Reading an antibody interface with ribosomal protein uS8

An arginine on one helix of the target stood out at this site, because the starting antibody surrounded it with tyrosine rings and acidic side chains. The target was small ribosomal subunit protein uS8 from Chloroflexus aggregans, and the binder was an antibody Fv. Nothing was measured in a laboratory: all structures were predicted, and each effect was judged from the modelled interface.

Target sequence: MSVNDPIGDMLTRIRNACMARHTTVTMPASKMKIAIADILKREGFIRDYTVIDDGKPYKTISITLKYMPDRRPAITGLRRVSKPGLRVYTKRADIPRVRGGLGLSILSTPKGVLADHEAWRARVGGEVLCYVW

Starting design: VH: EVQLVESGGGVVQPGRSLRLSCAASGFTIDRSYMHWVRQAPGKGPEWVAVIYLPIDYKHSADSVKGRFTISRDNSFNTLYLQMNSLGPEDTAVYYCARELFLRGRRRGYETFGFWGQGTLVTVSS VL: QSVLTQPPSVSGAPGQRVTISCTGSSSNIGAGKGVHWYQQLPGRAPKLLIFDNNKRPSGVPDRFSGSKSGTSASLAITGLQTEDEAYYYCQSEDDSLDANVFGGGTKVTVL

HC and LC mark the antibody's heavy and light chains, each numbered sequentially, and residues without either label belong to the target. The arginine was Arg121, which shared a helix with His117, Glu118 and Trp120. It lay against HC Tyr33 and HC Tyr57 and formed salt bridges with HC Glu99 and HC Glu110. A second helix presented Arg42 and Glu43, while nearby loops carried Arg92, Ile95, Arg97 and Arg123. In each round a script made substitutions in the template, meaning the best design so far, and the variant was compared with it.

Round 1 made HC R105A/Y109R in CDR-H3, and predicted affinity rose. HC Arg105 had only grazed Gly101 and Leu102, whereas the alanine nestled against Ile95 and Trp120, nonpolar neighbours that plausibly suited a methyl group. HC Tyr109 had brushed Arg97, and its replacement found no lasting partner. The pose also shifted, letting HC Arg103 lie against Phe45 and hydrogen-bond to the backbones of Glu43 and Leu102. Neither substitution could take the credit alone, and both entered the template.

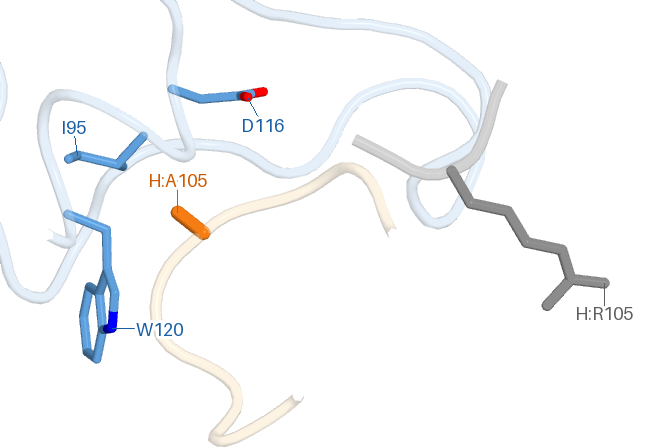
HC R105A near target Ile95, Asp116 and Trp120, with the old binder laid onto the new pose, the old side chain in gray, the new one in orange and target residues in blue. The close-ups each come from a single predicted structure, whose polar contacts are dashed; the text follows the consensus of the predictions, so the two can differ.

Round 2 combined HC P54L/I55T/Y57F in CDR-H2 with HC F101P in CDR-H3, and the variant was predicted to bind far worse. In the template, HC Pro54 had rested on Arg42, HC Ile55 on Leu114 and Glu118, HC Tyr57 on Arg121 and HC Phe101 on Glu43. The variant could not be placed reliably on the target, so its contacts were unknown. Changing so much of CDR-H2 may have spoiled its fit, and the template was retained.

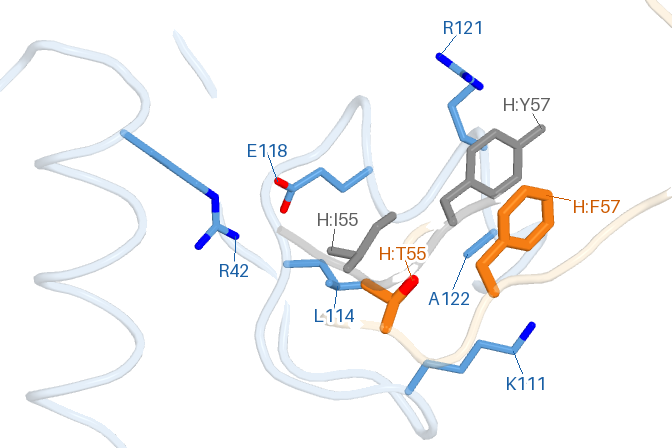
HC I55T/Y57F with target Arg42, Leu114, Glu118 and Arg121.

Round 3 tried HC Y52H/R103E/F112L with LC K33Y, giving a much poorer predicted binder, which was set aside. HC Tyr52 had hydrogen-bonded to Glu118, and HC Arg103 had added a salt bridge with Glu43 to its backbone bonds. HC Phe112 had no regular contact, and LC Lys33 only skimmed Trp120. No trustworthy complex emerged. A shorter histidine might have failed to reach Glu118, and a glutamate might have been repelled by Glu43, but these possibilities could not be separated.

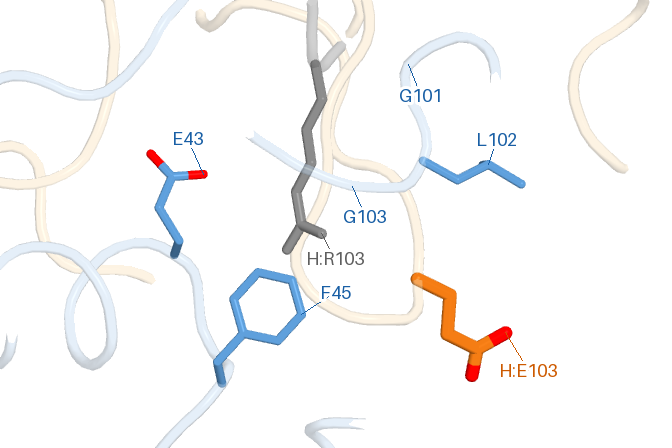
HC R103E laid onto the earlier pose, with target Glu43, Phe45 and Leu102.

Round 4 joined HC F101P to LC K33L/E93Y/N100E, and the set was predicted to be beneficial. In CDR-L1, LC Leu33 settled against Trp120, which the lysine had scarcely reached. In CDR-L3, LC Tyr93 replaced a glutamate that had no stable partner, meeting Trp120 as well and hydrogen-bonding to Arg123. Leucine and tyrosine both offer nonpolar surface to an indole ring, a likely though unisolated source of the gain. HC Pro101 gave up the contact with Glu43, and LC position 100 stayed out of contact.

Elsewhere, LC Asp95 gained a salt bridge with Arg92, and HC Arg31 and HC Arg107 bonded to the backbones of Arg42 and Ala93, respectively, while HC Arg103 lost its bond to Leu102. All four substitutions were carried forward. HC F101P had also been part of round 2, a reminder that a group's result need not describe each member.

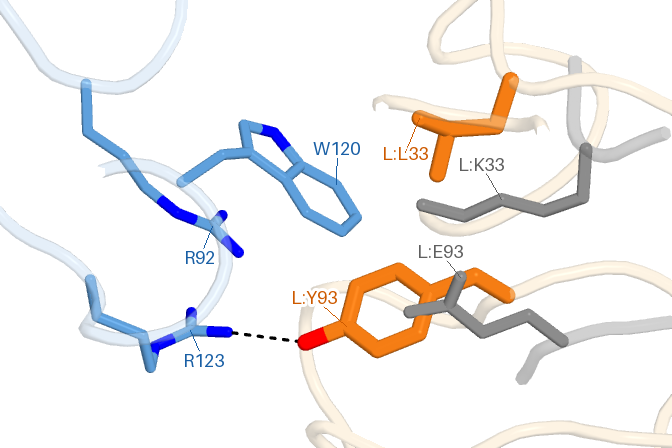
LC K33L/E93Y with target Arg92, Trp120 and Arg123.

Round 5 paired HC R103E with LC Y93W and was predicted to be about neutral. HC Arg103, which in this template touched Phe45 and bonded to the Gly44 backbone, gave way to a glutamate that formed a salt bridge with Lys66. LC Trp93 lacked the tyrosine's bond to Arg123 and only grazed Trp120 and Arg121. The pose shifted, costing the backbone bonds to Arg42 and Ala93 and the contact of HC Tyr52 with His117. The new salt bridge may have offset these losses, suggesting that HC position 103 could use either charge. The template stayed unchanged.

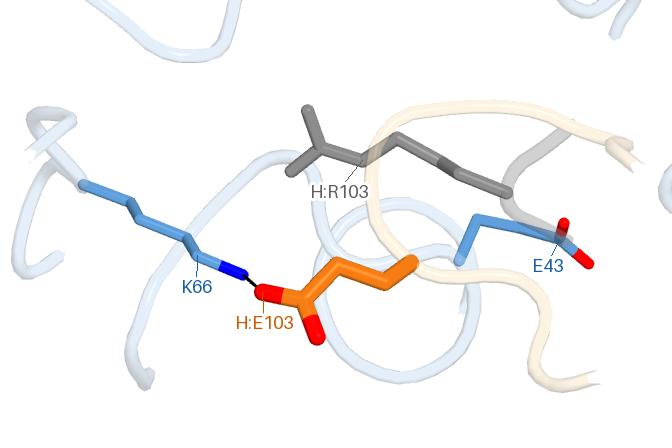
HC R103E with target Glu43 and Lys66, the old binder laid onto the new pose.

Round 6 introduced HC Y52R/Y57M/A105I/R107S, and predicted affinity fell sharply. The two tyrosines had covered His117, Glu118 and Arg121, and HC Ala105 had sat lightly near Gly101, Gly103 and Asp116. HC Arg107 had touched Trp120 and hydrogen-bonded to Ala93 and Arg97. The variant had no dependable pose and was dropped. Losing rings that lay along the helix, or bringing a positive charge near Arg121, could each have contributed.

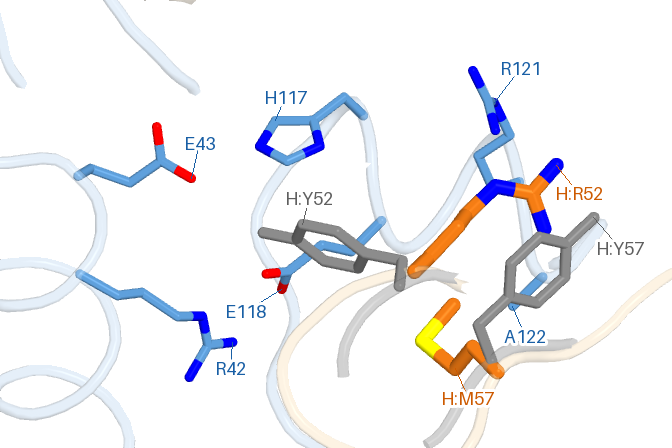
HC Y52R/Y57M laid onto the earlier pose, with target His117, Glu118 and Arg121.

Round 7 tested HC Y33S alone in CDR-H1, and it was predicted to be strongly deleterious. The tyrosine had hydrogen-bonded to His117 while lying against both His117 and Arg121. With serine, the model found no convincing arrangement. Serine kept a hydroxyl but lacked the ring that held it out toward the target and covered the helix, so reach and bulk probably mattered. The template kept its tyrosine.

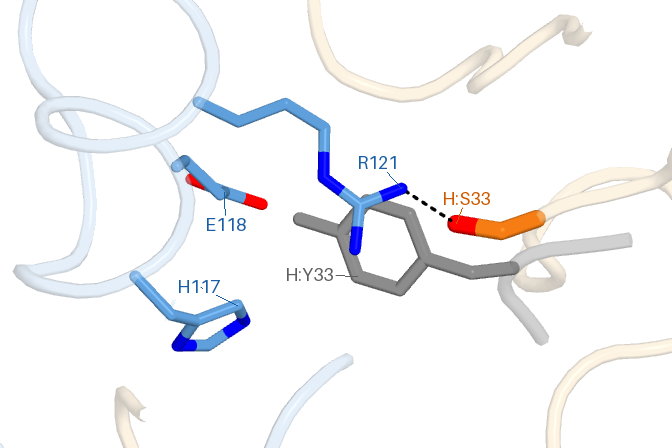
HC Y33S with target His117, Glu118 and Arg121.

Round 8 made HC P54Q, which was predicted to bind worse and was not adopted. Glutamine rested against Arg42 as proline had, and new contacts even appeared, between HC Arg109 and His117 and in a salt bridge from LC Asp52 to Arg97. The contacts therefore did not explain the decline. Proline restricts the backbone, and it may have held CDR-H2 in a useful shape.

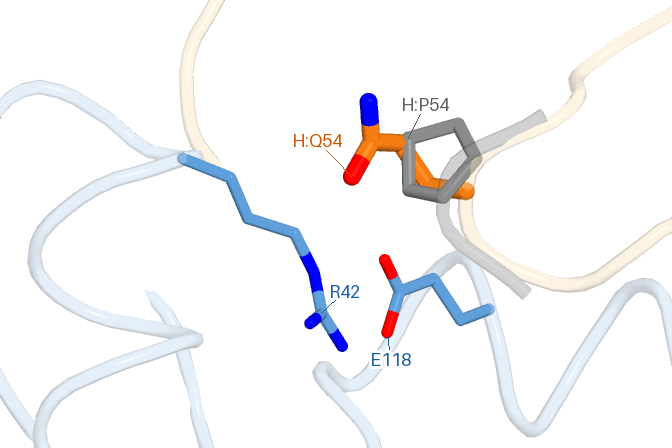
HC P54Q with target Arg42 and Glu118.

With HC Y33G/Y52F in round 9, predicted affinity dropped steeply. HC Gly33 lost His117 and kept only a faint touch on Arg121. HC Phe52 lay against Glu118 and Arg121, but without a hydroxyl it could not hydrogen-bond to Glu118. HC Tyr57 gained contact with Ala122, and HC Arg106 came close to the similarly charged Arg97. The loss of both hydrogen bonds to the helix, along with a ring, was a likely cause, and the template stood.

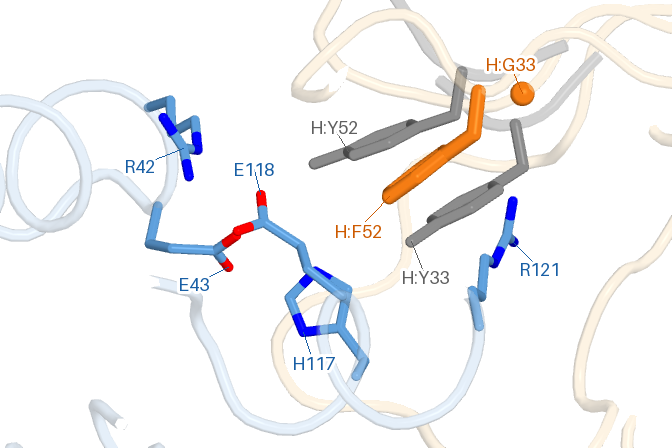
HC Y33G/Y52F with target His117, Glu118 and Arg121.

Round 10 brought together HC Y57N/R107P/R109E and LC L33F, a far poorer predicted binder that was discarded. HC Tyr57 had lain against Arg121, and both HC Arg107 and LC Leu33 against Trp120. HC Arg109 had been near Arg97, so a glutamate there might have relieved repulsion, but the pose was too uncertain to tell. Proline has no backbone amide hydrogen and bends a loop, so it may have disrupted the bonds HC Arg107 made to Ala93 and Arg97.

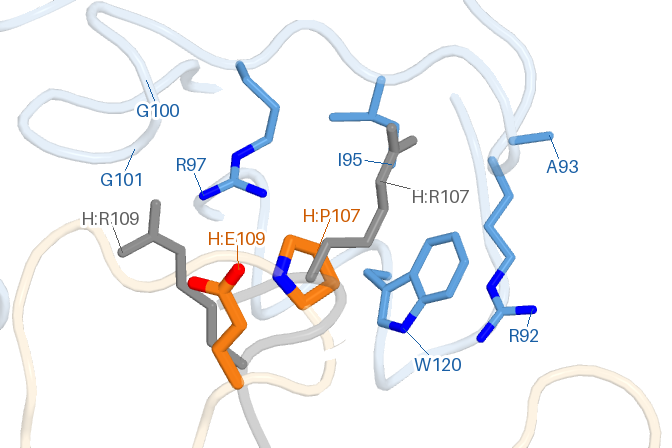
HC R107P/R109E with target Ala93, Arg97 and Trp120.

Round 11 shortened an acidic CDR-H3 side chain with HC E110D, and the variant was predicted to bind better. The glutamate had touched Trp120 and formed a salt bridge with Arg121, whereas the aspartate made only glancing contact with Arg121. HC Arg107 also lost its contact with Trp120 and its bond to Ala93. These losses did not account for the gain, although a shorter side chain may have let the loop settle more comfortably. HC Asp110 joined the template.

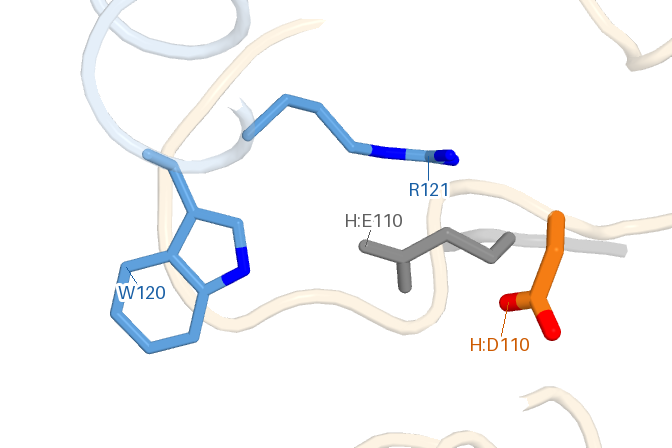
HC E110D with target Trp120 and Arg121.

Round 12 applied HC Y33F/Y52F, and the pair was predicted to be highly deleterious. The tyrosines had hydrogen-bonded to His117 and Glu118, respectively, and the variant yielded no credible complex. Because both rings remained and only the hydroxyls were removed, at least one hydroxyl appeared important. The template kept both.

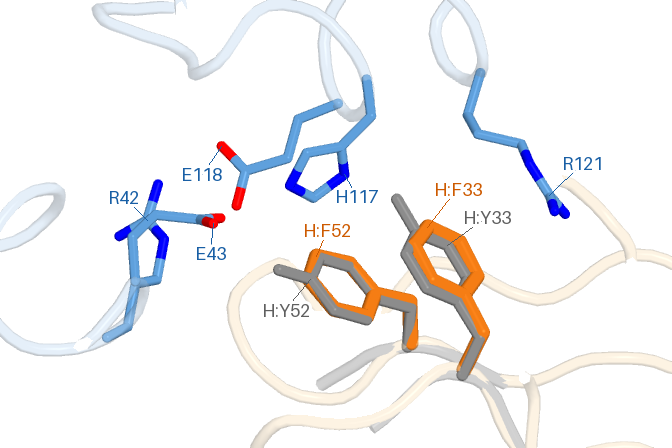
HC Y33F/Y52F laid onto the earlier pose, with target His117, Glu118 and Arg121.

Round 13 used HC Y52F/R107K, and the result was predicted to bind much worse. HC Phe52 still touched Glu118 but made no hydrogen bond. HC Arg107 had lain against Arg97, despite their like charges, and bonded to the Gly100 backbone, while the lysine held no persistent contact. Arginine's flat guanidinium group can stack and share hydrogen bonds in ways lysine cannot. Either substitution could have been responsible, and neither was kept.

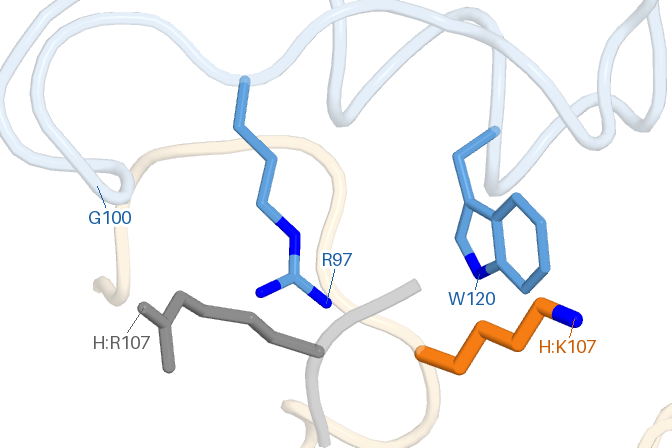
HC R107K with target Arg97, Gly100 and Trp120.

In round 14, HC P54T produced a large fall in predicted affinity and was rejected. Threonine still met Arg42, so the contacts again offered no explanation. Together with the glutamine result, this suggested that proline contributed through loop shape, beyond simply touching the target.

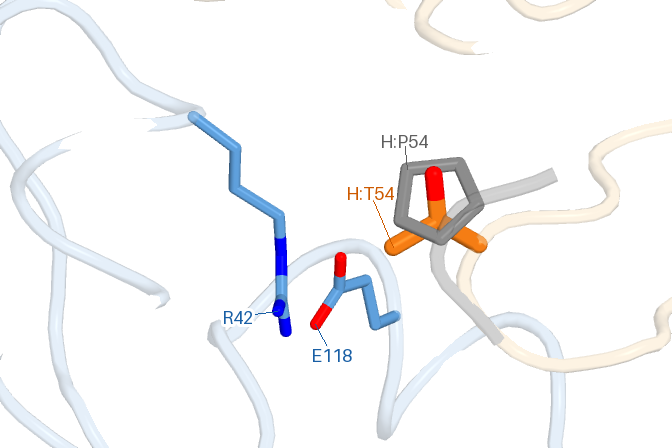
HC P54T with target Arg42 and Glu118.

Round 15 combined HC Y33S/A105M and gave a far poorer predicted binder, leaving the template as it was. HC Tyr33 had engaged His117 and Arg121, and HC Ala105 had rested on Ile95, but the variant could not be positioned with confidence. Since HC Y33S alone had already caused a large predicted loss, little could be learned about the methionine.

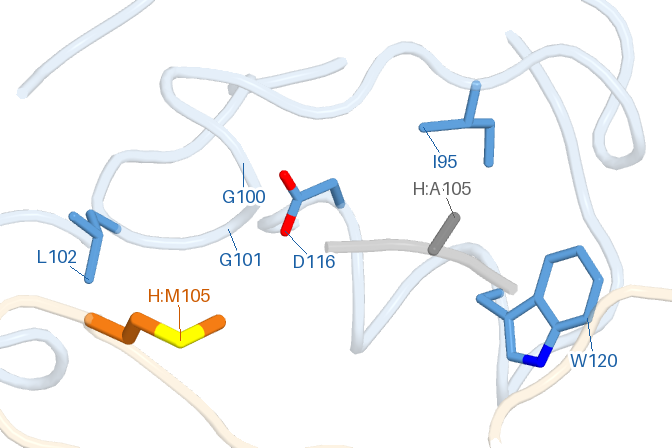
HC A105M laid onto the earlier pose, with target Ile95, Leu102 and Trp120.

The best design was therefore the template from round 11, carrying HC F101P/R105A/Y109R/E110D and LC K33L/E93Y/N100E. It was predicted to bind far better than the starting design, although its modelled interface was only moderately confident.

Final design: VH: EVQLVESGGGVVQPGRSLRLSCAASGFTIDRSYMHWVRQAPGKGPEWVAVIYLPIDYKHSADSVKGRFTISRDNSFNTLYLQMNSLGPEDTAVYYCARELPLRGARRGRDTFGFWGQGTLVTVSS VL: QSVLTQPPSVSGAPGQRVTISCTGSSSNIGAGLGVHWYQQLPGRAPKLLIFDNNKRPSGVPDRFSGSKSGTSASLAITGLQTEDEAYYYCQSYDDSLDAEVFGGGTKVTVL

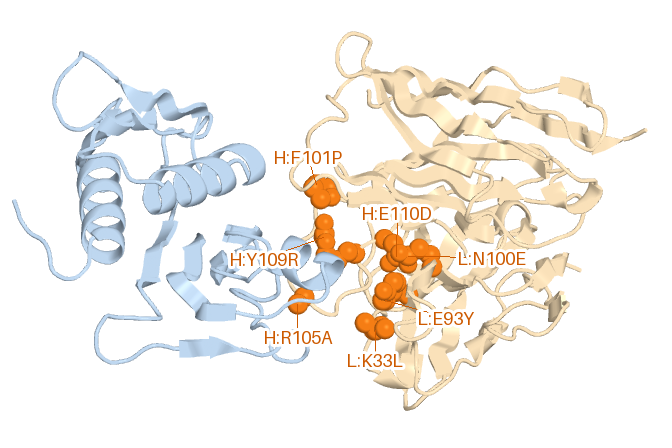
The whole final complex, with the target in pale blue, the binder in pale orange and side chains that differ from the start as orange spheres.

Overall, the predictions favored tyrosines at HC positions 33 and 52, covering the target helix and hydrogen-bonding to His117 and Glu118. The evidence was direct for HC Tyr33 and came from combinations for HC Tyr52. They also favored proline at HC position 54 beside Arg42, and aspartate over glutamate at HC position 110, with HC Glu99 still pairing with Arg121. HC Ile55 and HC Tyr57 completed this face, though neither was tested alone.

Around that core, the preferred designs offered nonpolar side chains to Ile95 and Trp120 through HC Ala105 and LC Leu33, and met Arg92 and Arg123 with LC Asp95, aided at Arg123 by LC Tyr93 and LC Asp98. CDR-H3 arginines bonded to the target's backbone, although HC position 103 seemed adaptable. The predictions argued against shrinking HC Tyr33, stripping the hydroxyls from the central tyrosines, replacing HC Pro54, or assuming that more contacts meant a better design.